Researcher: The target is an HPr family phosphocarrier protein from Eubacteriales: MKIMRIKLNTLNDANSLVKSIDKYNYDIDAVCGRYVIDAKSIMGLLSLGIPKEIFIVIHTNNKDVISKFEEDISKWKVEE

The starting binder is a nanobody, numbered sequentially along its chain: QVQLVESGGGLVQAGGSLRLSCAASGRTDGINVMGWFRQAPGKEREFVAAIILIVGITYYADSVKGRFTISRDNAKNTVYLQMNSLKPEDTAVYYCAASRRRSGDAGRYDDYDYWGQGTQVTVSS

In silico complex, binder last:
Amino acid sequence: MKIMRIKLNTLNDANSLVKSIDKYNYDIDAVCGRYVIDAKSIMGLLSLGIPKEIFIVIHTNNKDVISKFEEDISKWKVEE
Amino acid sequence: QVQLVESGGGLVQAGGSLRLSCAASGRTDGINVMGWFRQAPGKEREFVAAIILIVGITYYADSVKGRFTISRDNAKNTVYLQMNSLKPEDTAVYYCAASRRRSGDAGRYDDYDYWGQGTQVTVSS
């Protein structure tokens, strides 16, 4: 599994993220501090308070899926 | 479906240290969070520390910050609680807990699905 850090600045960012990742047949978690949220849940993401930096993880070890997932979320990525 | 077994409790003098272990067995895939809670006689069970396993993020109750450290082994089936600078008020039964929930609060005991039997920690003055 690969952990990626993203920033969501607007409600539209959260909406767009969900639309981009909803196609994957894997669990995708968003983690913010003490909270774990289903990243495919717009209500879950909004409950964290936007703007927000989160960790996002797709539950697979398939490198092709991870690579495509990373590409799909790349516009929100935050570099360490 | 998940069994949690705590060990490492005991009697220690104030200022001392103990290390608790929690071994998880059974259907452990999908466990997202593991944590420690404690219950002193006549008190409600209270949060101590948690680790969000997929990201390794830790979260602590204010009363234990800087003194306690939660960690996990490489297999991610065992978590530890290193307890340093122990005080008499740390005396309690310590419970390991685990959550499979994909939406929850690591500090909230109602969000944990599995519980261990507890291990007694007694800190003498």

Where does it sit?

Modeller: On target strands carrying Asp29, Val31, Tyr35 to Asp38, Phe55 and Val57, and loops carrying Ile3, Asp27, Arg34 and His59. The binder's CDR2 covers the hydrophobic residues, while CDR3 pairs backbones with the target and adds salt bridges. All structures and binding outcomes here are computed, not measured.

Researcher: In the binder, take isoleucine 52 to proline, valine 55 to glutamate, arginine 102 to lysine and glycine 107 to leucine. Ile52 and Val55 flank target Val31, Arg102 bridges target Asp27, Asp29 and Asp38, and Gly107 grazes target Arg34. Do we lose affinity?

Modeller: Yes, predicted affinity falls sharply, and no reliable pose emerges. Glutamate on a hydrophobic patch and lysine's fewer hydrogen-bond donors are both suspects.

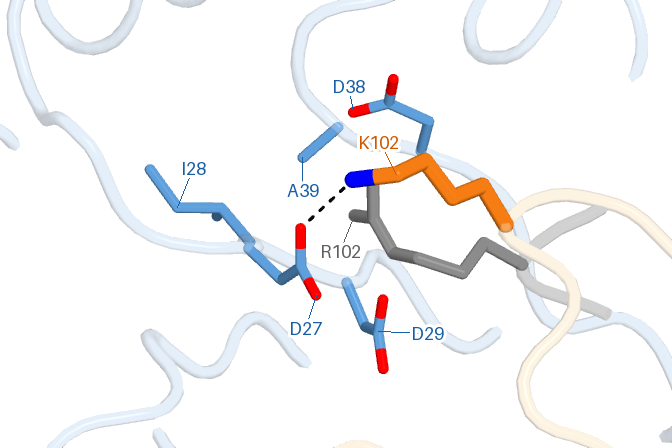
Arginine 102 to lysine near target Asp27, Asp29 and Asp38, with the old side chain gray, the new one orange and target residues blue. Each close-up shows one of several predicted models, with close polar atoms joined by dashes; the text goes by what most predictions agree on, which may be fewer bonds.

Researcher: Binder Ala106 packs against target Arg34 and bonds to its backbone. Is complex formation favoured or disfavoured by alanine 106 to valine?

Modeller: Strongly disfavoured, in the prediction. The binder cannot be placed with confidence, so contacts offer no explanation.

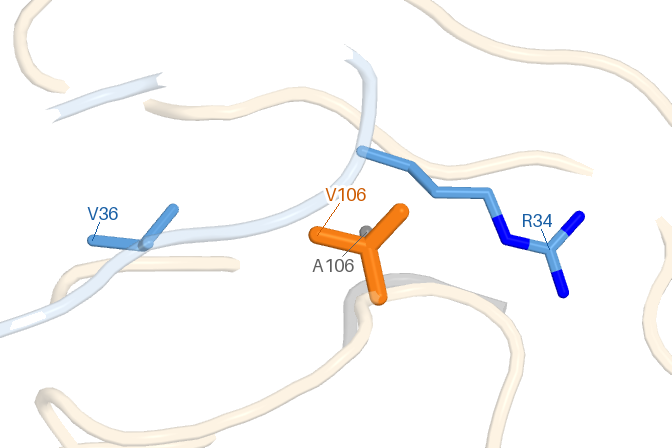
Alanine 106 to valine beside target Arg34 and Val36.

Researcher: Pair alanine 106 to valine with isoleucine 57 to serine, where Ile57 rests on target Phe55. Is that an improvement over the running best?

Modeller: No, a predicted step backward. Val106 keeps alanine's contacts, so valine can fit. Ser57 leaves target Phe55, and binder Arg102 loses its bridge to target Asp38; either may contribute.

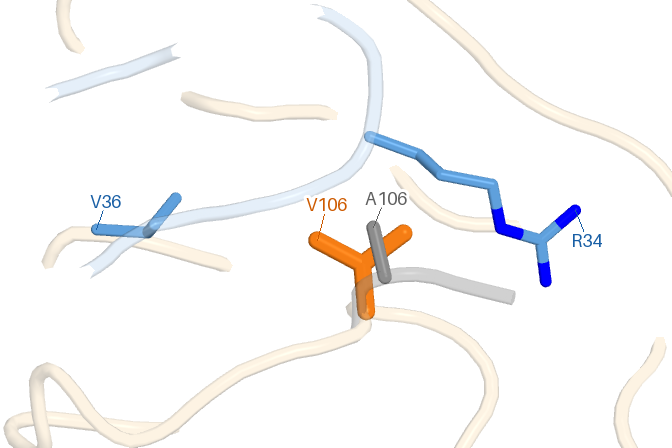
Alanine 106 to valine, with target Arg34 and Val36.

Researcher: Do isoleucine 57 to alanine, at that Phe55 contact, and serine 103 to tryptophan give the target a stronger partner? Ser103 only brushes target Val36 and Ile37.

Modeller: No, a weaker one is predicted, without a dependable pose. Lost packing or tryptophan's bulk could be responsible.

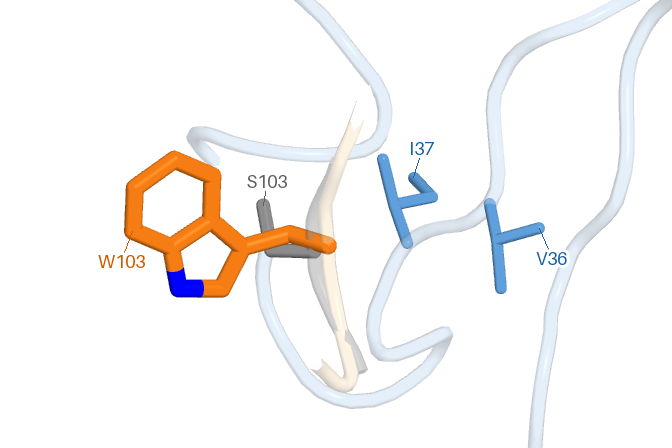
Serine 103 to tryptophan near target Val36 and Ile37.

Researcher: Now tyrosine 59 to phenylalanine, arginine 102 to tyrosine, serine 103 to aspartate and aspartate 105 to glycine. Tyr59 hydrogen-bonds to target Arg34, Asp105 salt-bridges it, and Arg102 holds the target's aspartates. Does affinity drop?

Modeller: Yes, steeply in the model, and the pose is uncertain. Removing both salt-bridging side chains is a plausible cause.

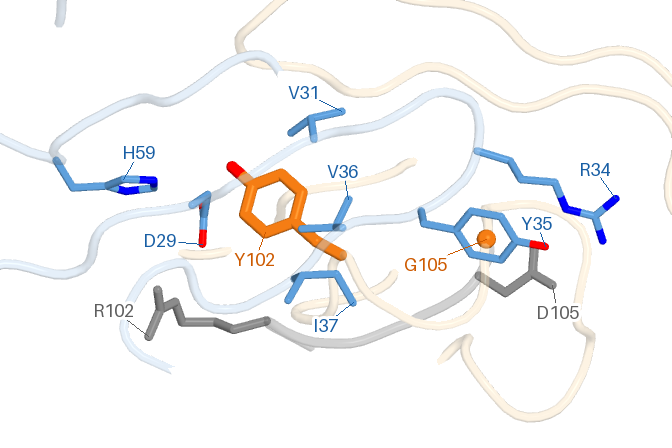
Arginine 102 to tyrosine and aspartate 105 to glycine, laid onto the earlier pose near target Asp29, Arg34 and Tyr35.

Researcher: Does glycine 107 to leucine alone, at its faint contact with target Arg34, favour the complex?

Modeller: It is predicted to disfavour it. Leu107 packs on that arginine, but binder Tyr59 trades its original hydrogen bond for ones to the backbone of target Gly33 and Arg34. The two side chains may compete for room.

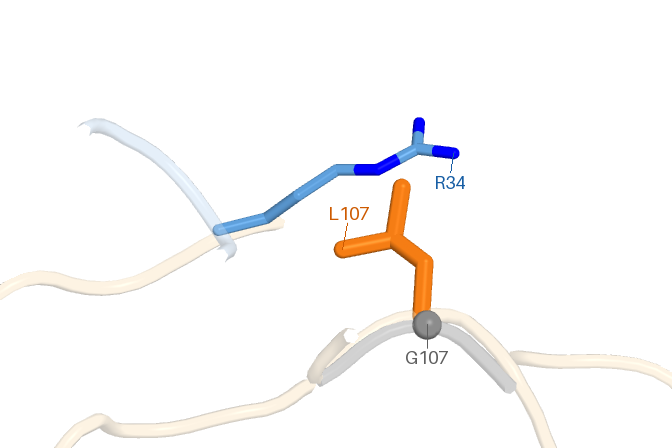
Glycine 107 to leucine beside target Arg34.

Researcher: Consider valine 55 to alanine, serine 103 to histidine, aspartate 105 to tyrosine and glycine 107 to alanine. Val55 covers target Ile3 and Val31, Asp105 meets target Arg34 and Tyr35, and the others make little contact. An improvement?

Modeller: No, a large predicted step backward, with no trustworthy placement. Giving up both hydrophobic packing and a salt bridge may explain it.

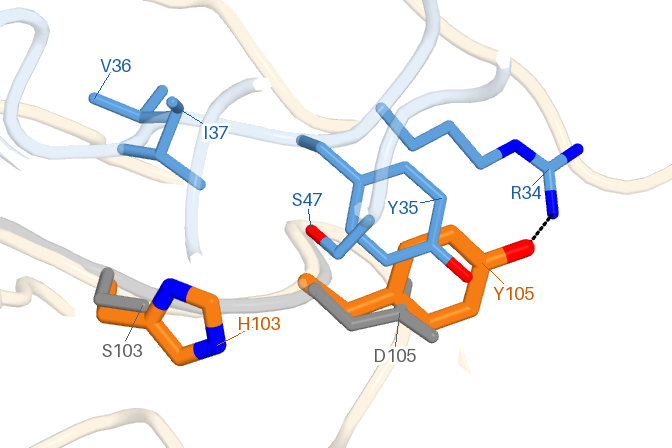
Aspartate 105 to tyrosine and serine 103 to histidine near target Arg34, Tyr35 and Ile37.

Researcher: What about tyrosine 59 to isoleucine, glycine 104 to methionine, alanine 106 to valine and glycine 107 to leucine? Gly104 pairs backbones with target Val36, and the rest surround target Arg34. A stronger partner?

Modeller: Yes, a far stronger one is predicted, and it becomes the running best. The backbone bonds persist, and binder Ile59, Val106 and Leu107 all pack on target Arg34. Val106 and Leu107 each hurt alone, so context matters. Perhaps removing tyrosine makes room, or methionine steadies the loop, but neither is isolated.

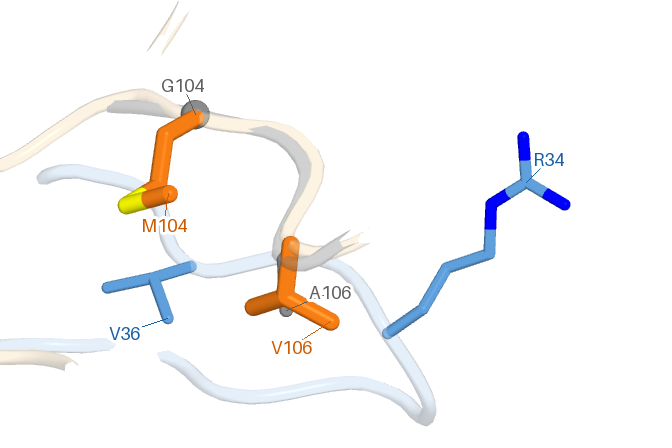
Glycine 104 to methionine and alanine 106 to valine along target Arg34 and Val36.

Researcher: In that design, binder Ile54 lies against target Asp29 and His59. If we make isoleucine 54 to serine, do we lose affinity?

Modeller: No, we gain predicted affinity, and Ser54 joins the running best. It hydrogen-bonds to target Asp29, as binder Asn32 now does, although binder Ile59 eases off target Arg34. A small hydroxyl probably suits the carboxylate better than a hydrocarbon.

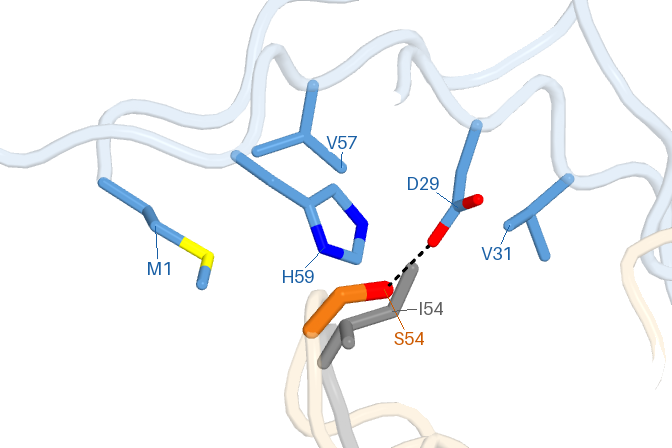
Isoleucine 54 to serine near target Asp29 and His59.

Researcher: Next come valine 55 to isoleucine, arginine 102 to tyrosine, serine 103 to threonine and aspartate 105 to tyrosine. Val55 touches target Ile3, Val31 and Val57, Ser103 touches little, and the other two form the salt bridges. Favoured or disfavoured?

Modeller: Heavily disfavoured by prediction, with the pose unresolved. The lost charges seem likelier causes than the two conservative replacements.

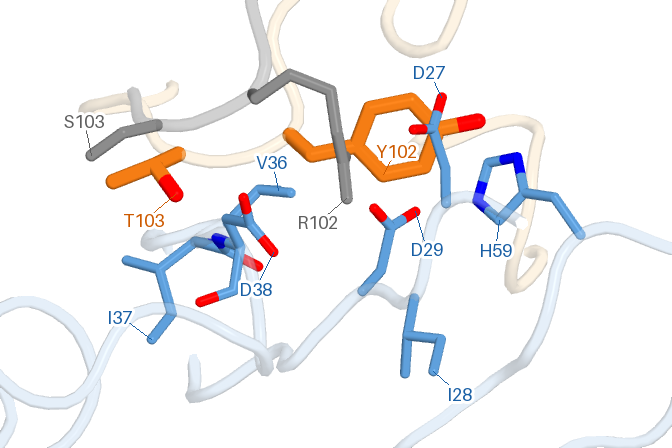
Arginine 102 to tyrosine and serine 103 to threonine, laid onto the earlier pose near target Asp27, Asp29 and Ile37.

Researcher: Try serine 54 to leucine, isoleucine 59 to tyrosine, serine 103 to phenylalanine and methionine 104 to isoleucine. Ser54 bonds to target Asp29 and Met104 to target Val36's backbone; Ile59 and Ser103 skim the surface. Does this improve on the running best?

Modeller: No, it is modelled as much worse. Leu54 packs on target Met1 and His59, Tyr59 on target Gly33, and Phe103 on target Tyr35 and Ile37. However, binder positions 32 and 54 stop bonding to target Asp29, and binder Arg102 loses its bridge to target Asp27. The added packing apparently cannot compensate.

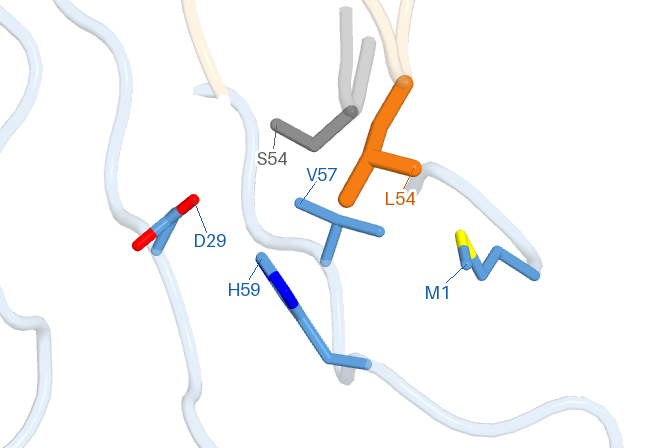
Serine 54 to leucine near target Met1, Asp29 and His59.

Researcher: Binder Asn32 and Ser54 both bond to target Asp29, Val55 sits on the hydrophobic patch, and Ser103 grazes target Ile37. Do asparagine 32 to serine, serine 54 to glycine, valine 55 to tyrosine and serine 103 to asparagine make a stronger partner?

Modeller: No, a much weaker one is expected. Tyr55 bonds to target Asp29 and Asn103 to target Asp38's backbone. Yet both original bonds to Asp29 disappear and position 55 no longer covers target Val31, which may outweigh those gains.

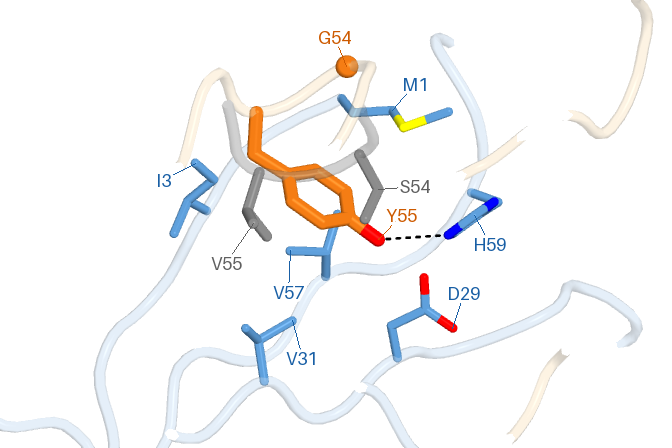
Valine 55 to tyrosine and serine 54 to glycine near target Ile3, Asp29 and Val31.

Researcher: Binder Asp110 has no lasting contact with the target. Does aspartate 110 to glutamate cost affinity?

Modeller: No, predicted affinity is kept. Glutamate also stays clear of the target, with the same charge. The running best retains aspartate.

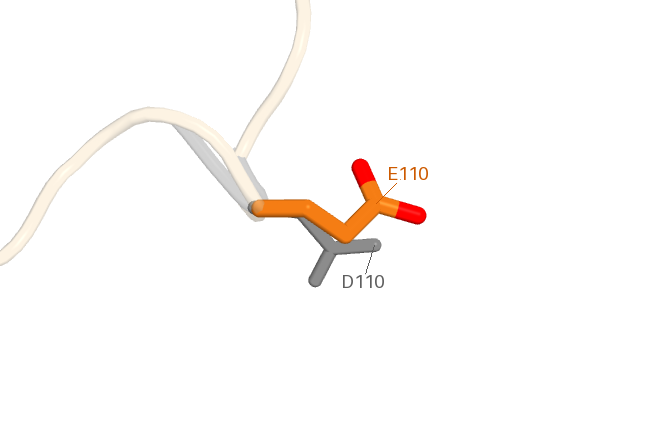
Aspartate 110 to glutamate, with no target residue close enough to draw.

Researcher: Take arginine 102 to asparagine, serine 103 to valine, methionine 104 to isoleucine and aspartate 105 to tyrosine, the stretch running from the target's aspartates past Val36 to Arg34. Is the complex favoured?

Modeller: It is strongly disfavoured in the model, and no convincing pose appears. Again both salt-bridging residues are gone, though the replacements cannot be separated.

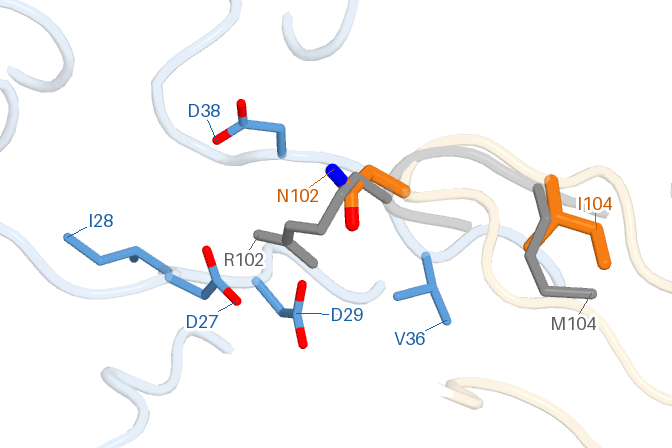
Arginine 102 to asparagine and methionine 104 to isoleucine near target Asp27, Asp29 and Val36.

Researcher: Binder Ile59 now just brushes target Gly33. Is isoleucine 59 to serine an improvement?

Modeller: No, it is predicted to be on par, so isoleucine stays. Serine merely grazes target Arg34, suggesting this position supplies little direct binding here.

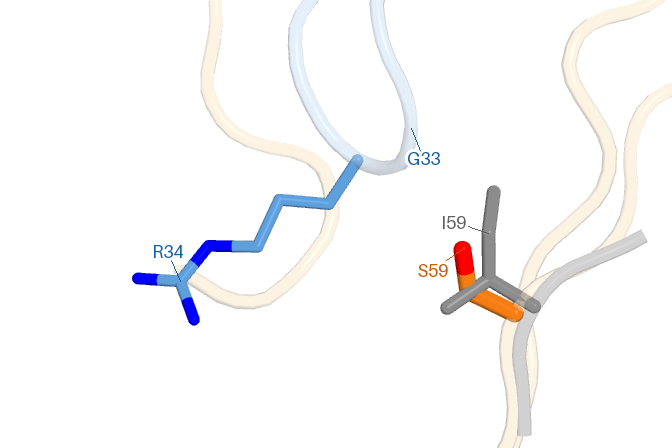
Isoleucine 59 to serine beside target Gly33 and Arg34.

Researcher: Does arginine 102 to tyrosine alone, where arginine bridges target Asp27, Asp29 and Asp38, give a stronger partner?

Modeller: No, a far weaker one by prediction. Tyrosine hydrogen-bonds to target Asp27 and keeps backbone pairing, but the salt bridges vanish, as does binder Asn32's bond to target Asp29. This acidic cluster seems to need a positive charge.

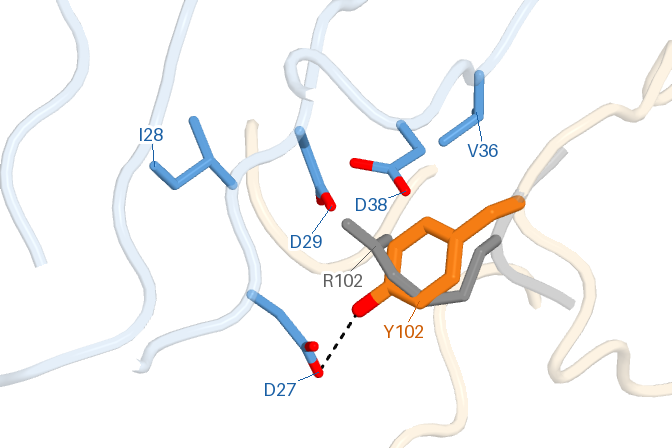
Arginine 102 to tyrosine among target Asp27, Asp29 and Asp38.

Researcher: In CDR1, Asn32 bonds to target Asp29 and Val33 lightly touches target Val36. With asparagine 32 to threonine and valine 33 to alanine, do we lose affinity?

Modeller: No, the model shows a gain, and both enter the running best. Thr32 packs on target Val36, while Ala33 makes no persistent contact. Packing may be worth more than the lost hydrogen bond while binder Ser54 and Arg102 still serve target Asp29, but either replacement could be responsible.

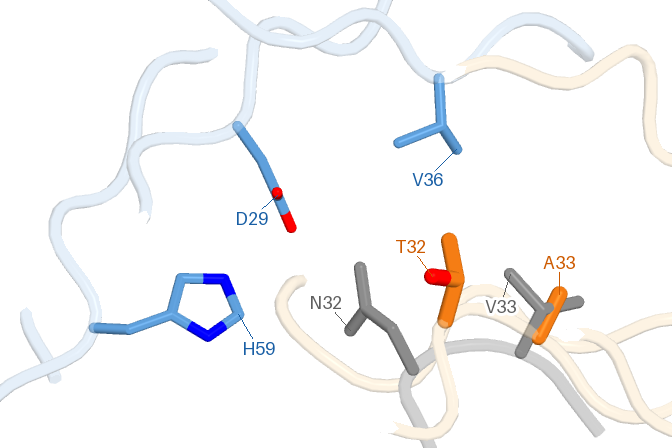
Asparagine 32 to threonine and valine 33 to alanine near target Asp29 and Val36.

Researcher: Binder Met104 pairs backbones with target Val36. Does methionine 104 to isoleucine favour or disfavour the complex?

Modeller: Neither; predicted formation is about the same, and methionine stays. Isoleucine keeps the bond and adds packing on that valine, so the backbone presumably provides the main contact.

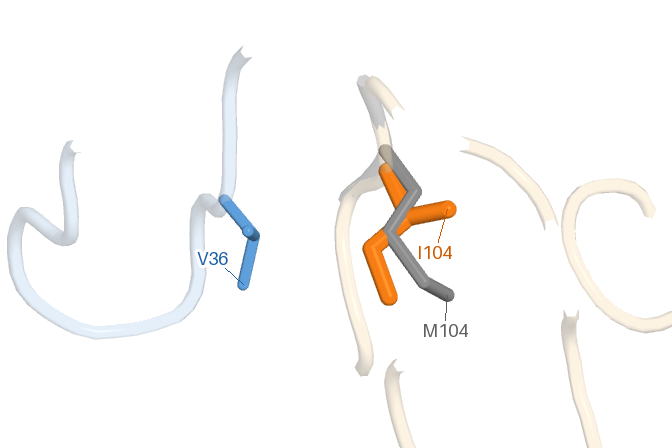
Methionine 104 to isoleucine beside target Val36.

Researcher: Consider serine 54 to arginine, valine 55 to serine, isoleucine 59 to valine and leucine 107 to isoleucine. Ser54 bonds to target Asp29, Val55 covers target Ile3 and Val31, and the others lean on target Arg34. An improvement?

Modeller: No, a predicted step backward. Arg54 salt-bridges target Asp27 and Asp29, and the packing on target Arg34 survives. Ser55 scarcely reaches the hydrophobic patch, a likely cost, although Arg54 might also compete with binder Arg102.

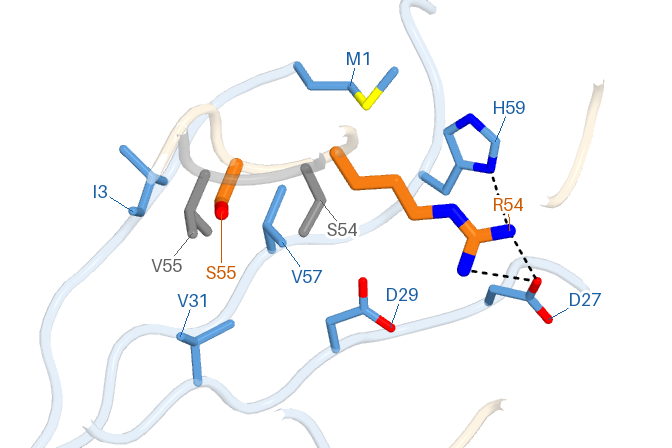
Serine 54 to arginine and valine 55 to serine near target Ile3, Asp27, Asp29 and Val31.

Researcher: Which design is best overall?

Modeller: The one carrying Thr32, Ala33, Ser54, Ile59, Met104, Val106 and Leu107. It has a confident modelled interface and is predicted to bind far better than the start: QVQLVESGGGLVQAGGSLRLSCAASGRTDGITAMGWFRQAPGKEREFVAAIILSVGITIYADSVKGRFTISRDNAKNTVYLQMNSLKPEDTAVYYCAASRRRSMDVLRYDDYDYWGQGTQVTVSS

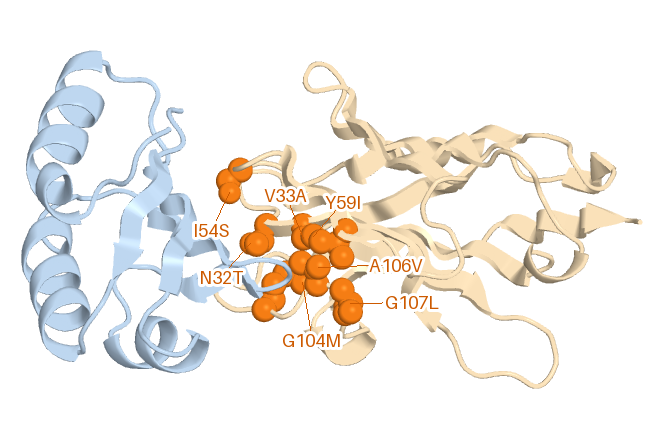
The final complex, with the target pale blue, the binder pale orange and side chains differing from the start as orange spheres.

Researcher: What does this target want from a binder?

Modeller: The predictions favour arginine at binder position 102 against the target's aspartates, with a small hydrogen-bond donor at 54 for target Asp29. They favour backbone pairing from binder positions 102, 104 and 106 to target Asp38, Val36 and Arg34, with methionine or isoleucine at 104. Target Arg34 is best met by binder Asp105 and aliphatic side chains at 106 and 107, which helped only alongside replacements at 59 and 104. Binder positions 52, 55 and 57 carry branched hydrophobic side chains over target Ile3, Val31, Val36 and Phe55, and Thr32, paired with Ala33, adds packing on target Val36.

Above all, the predictions argue against removing Arg102. Designs replacing binder Val55, Ile57, Ser103 or Asp105 also fare worse, though always with other replacements present, and extra contacts alone do not ensure better predicted binding.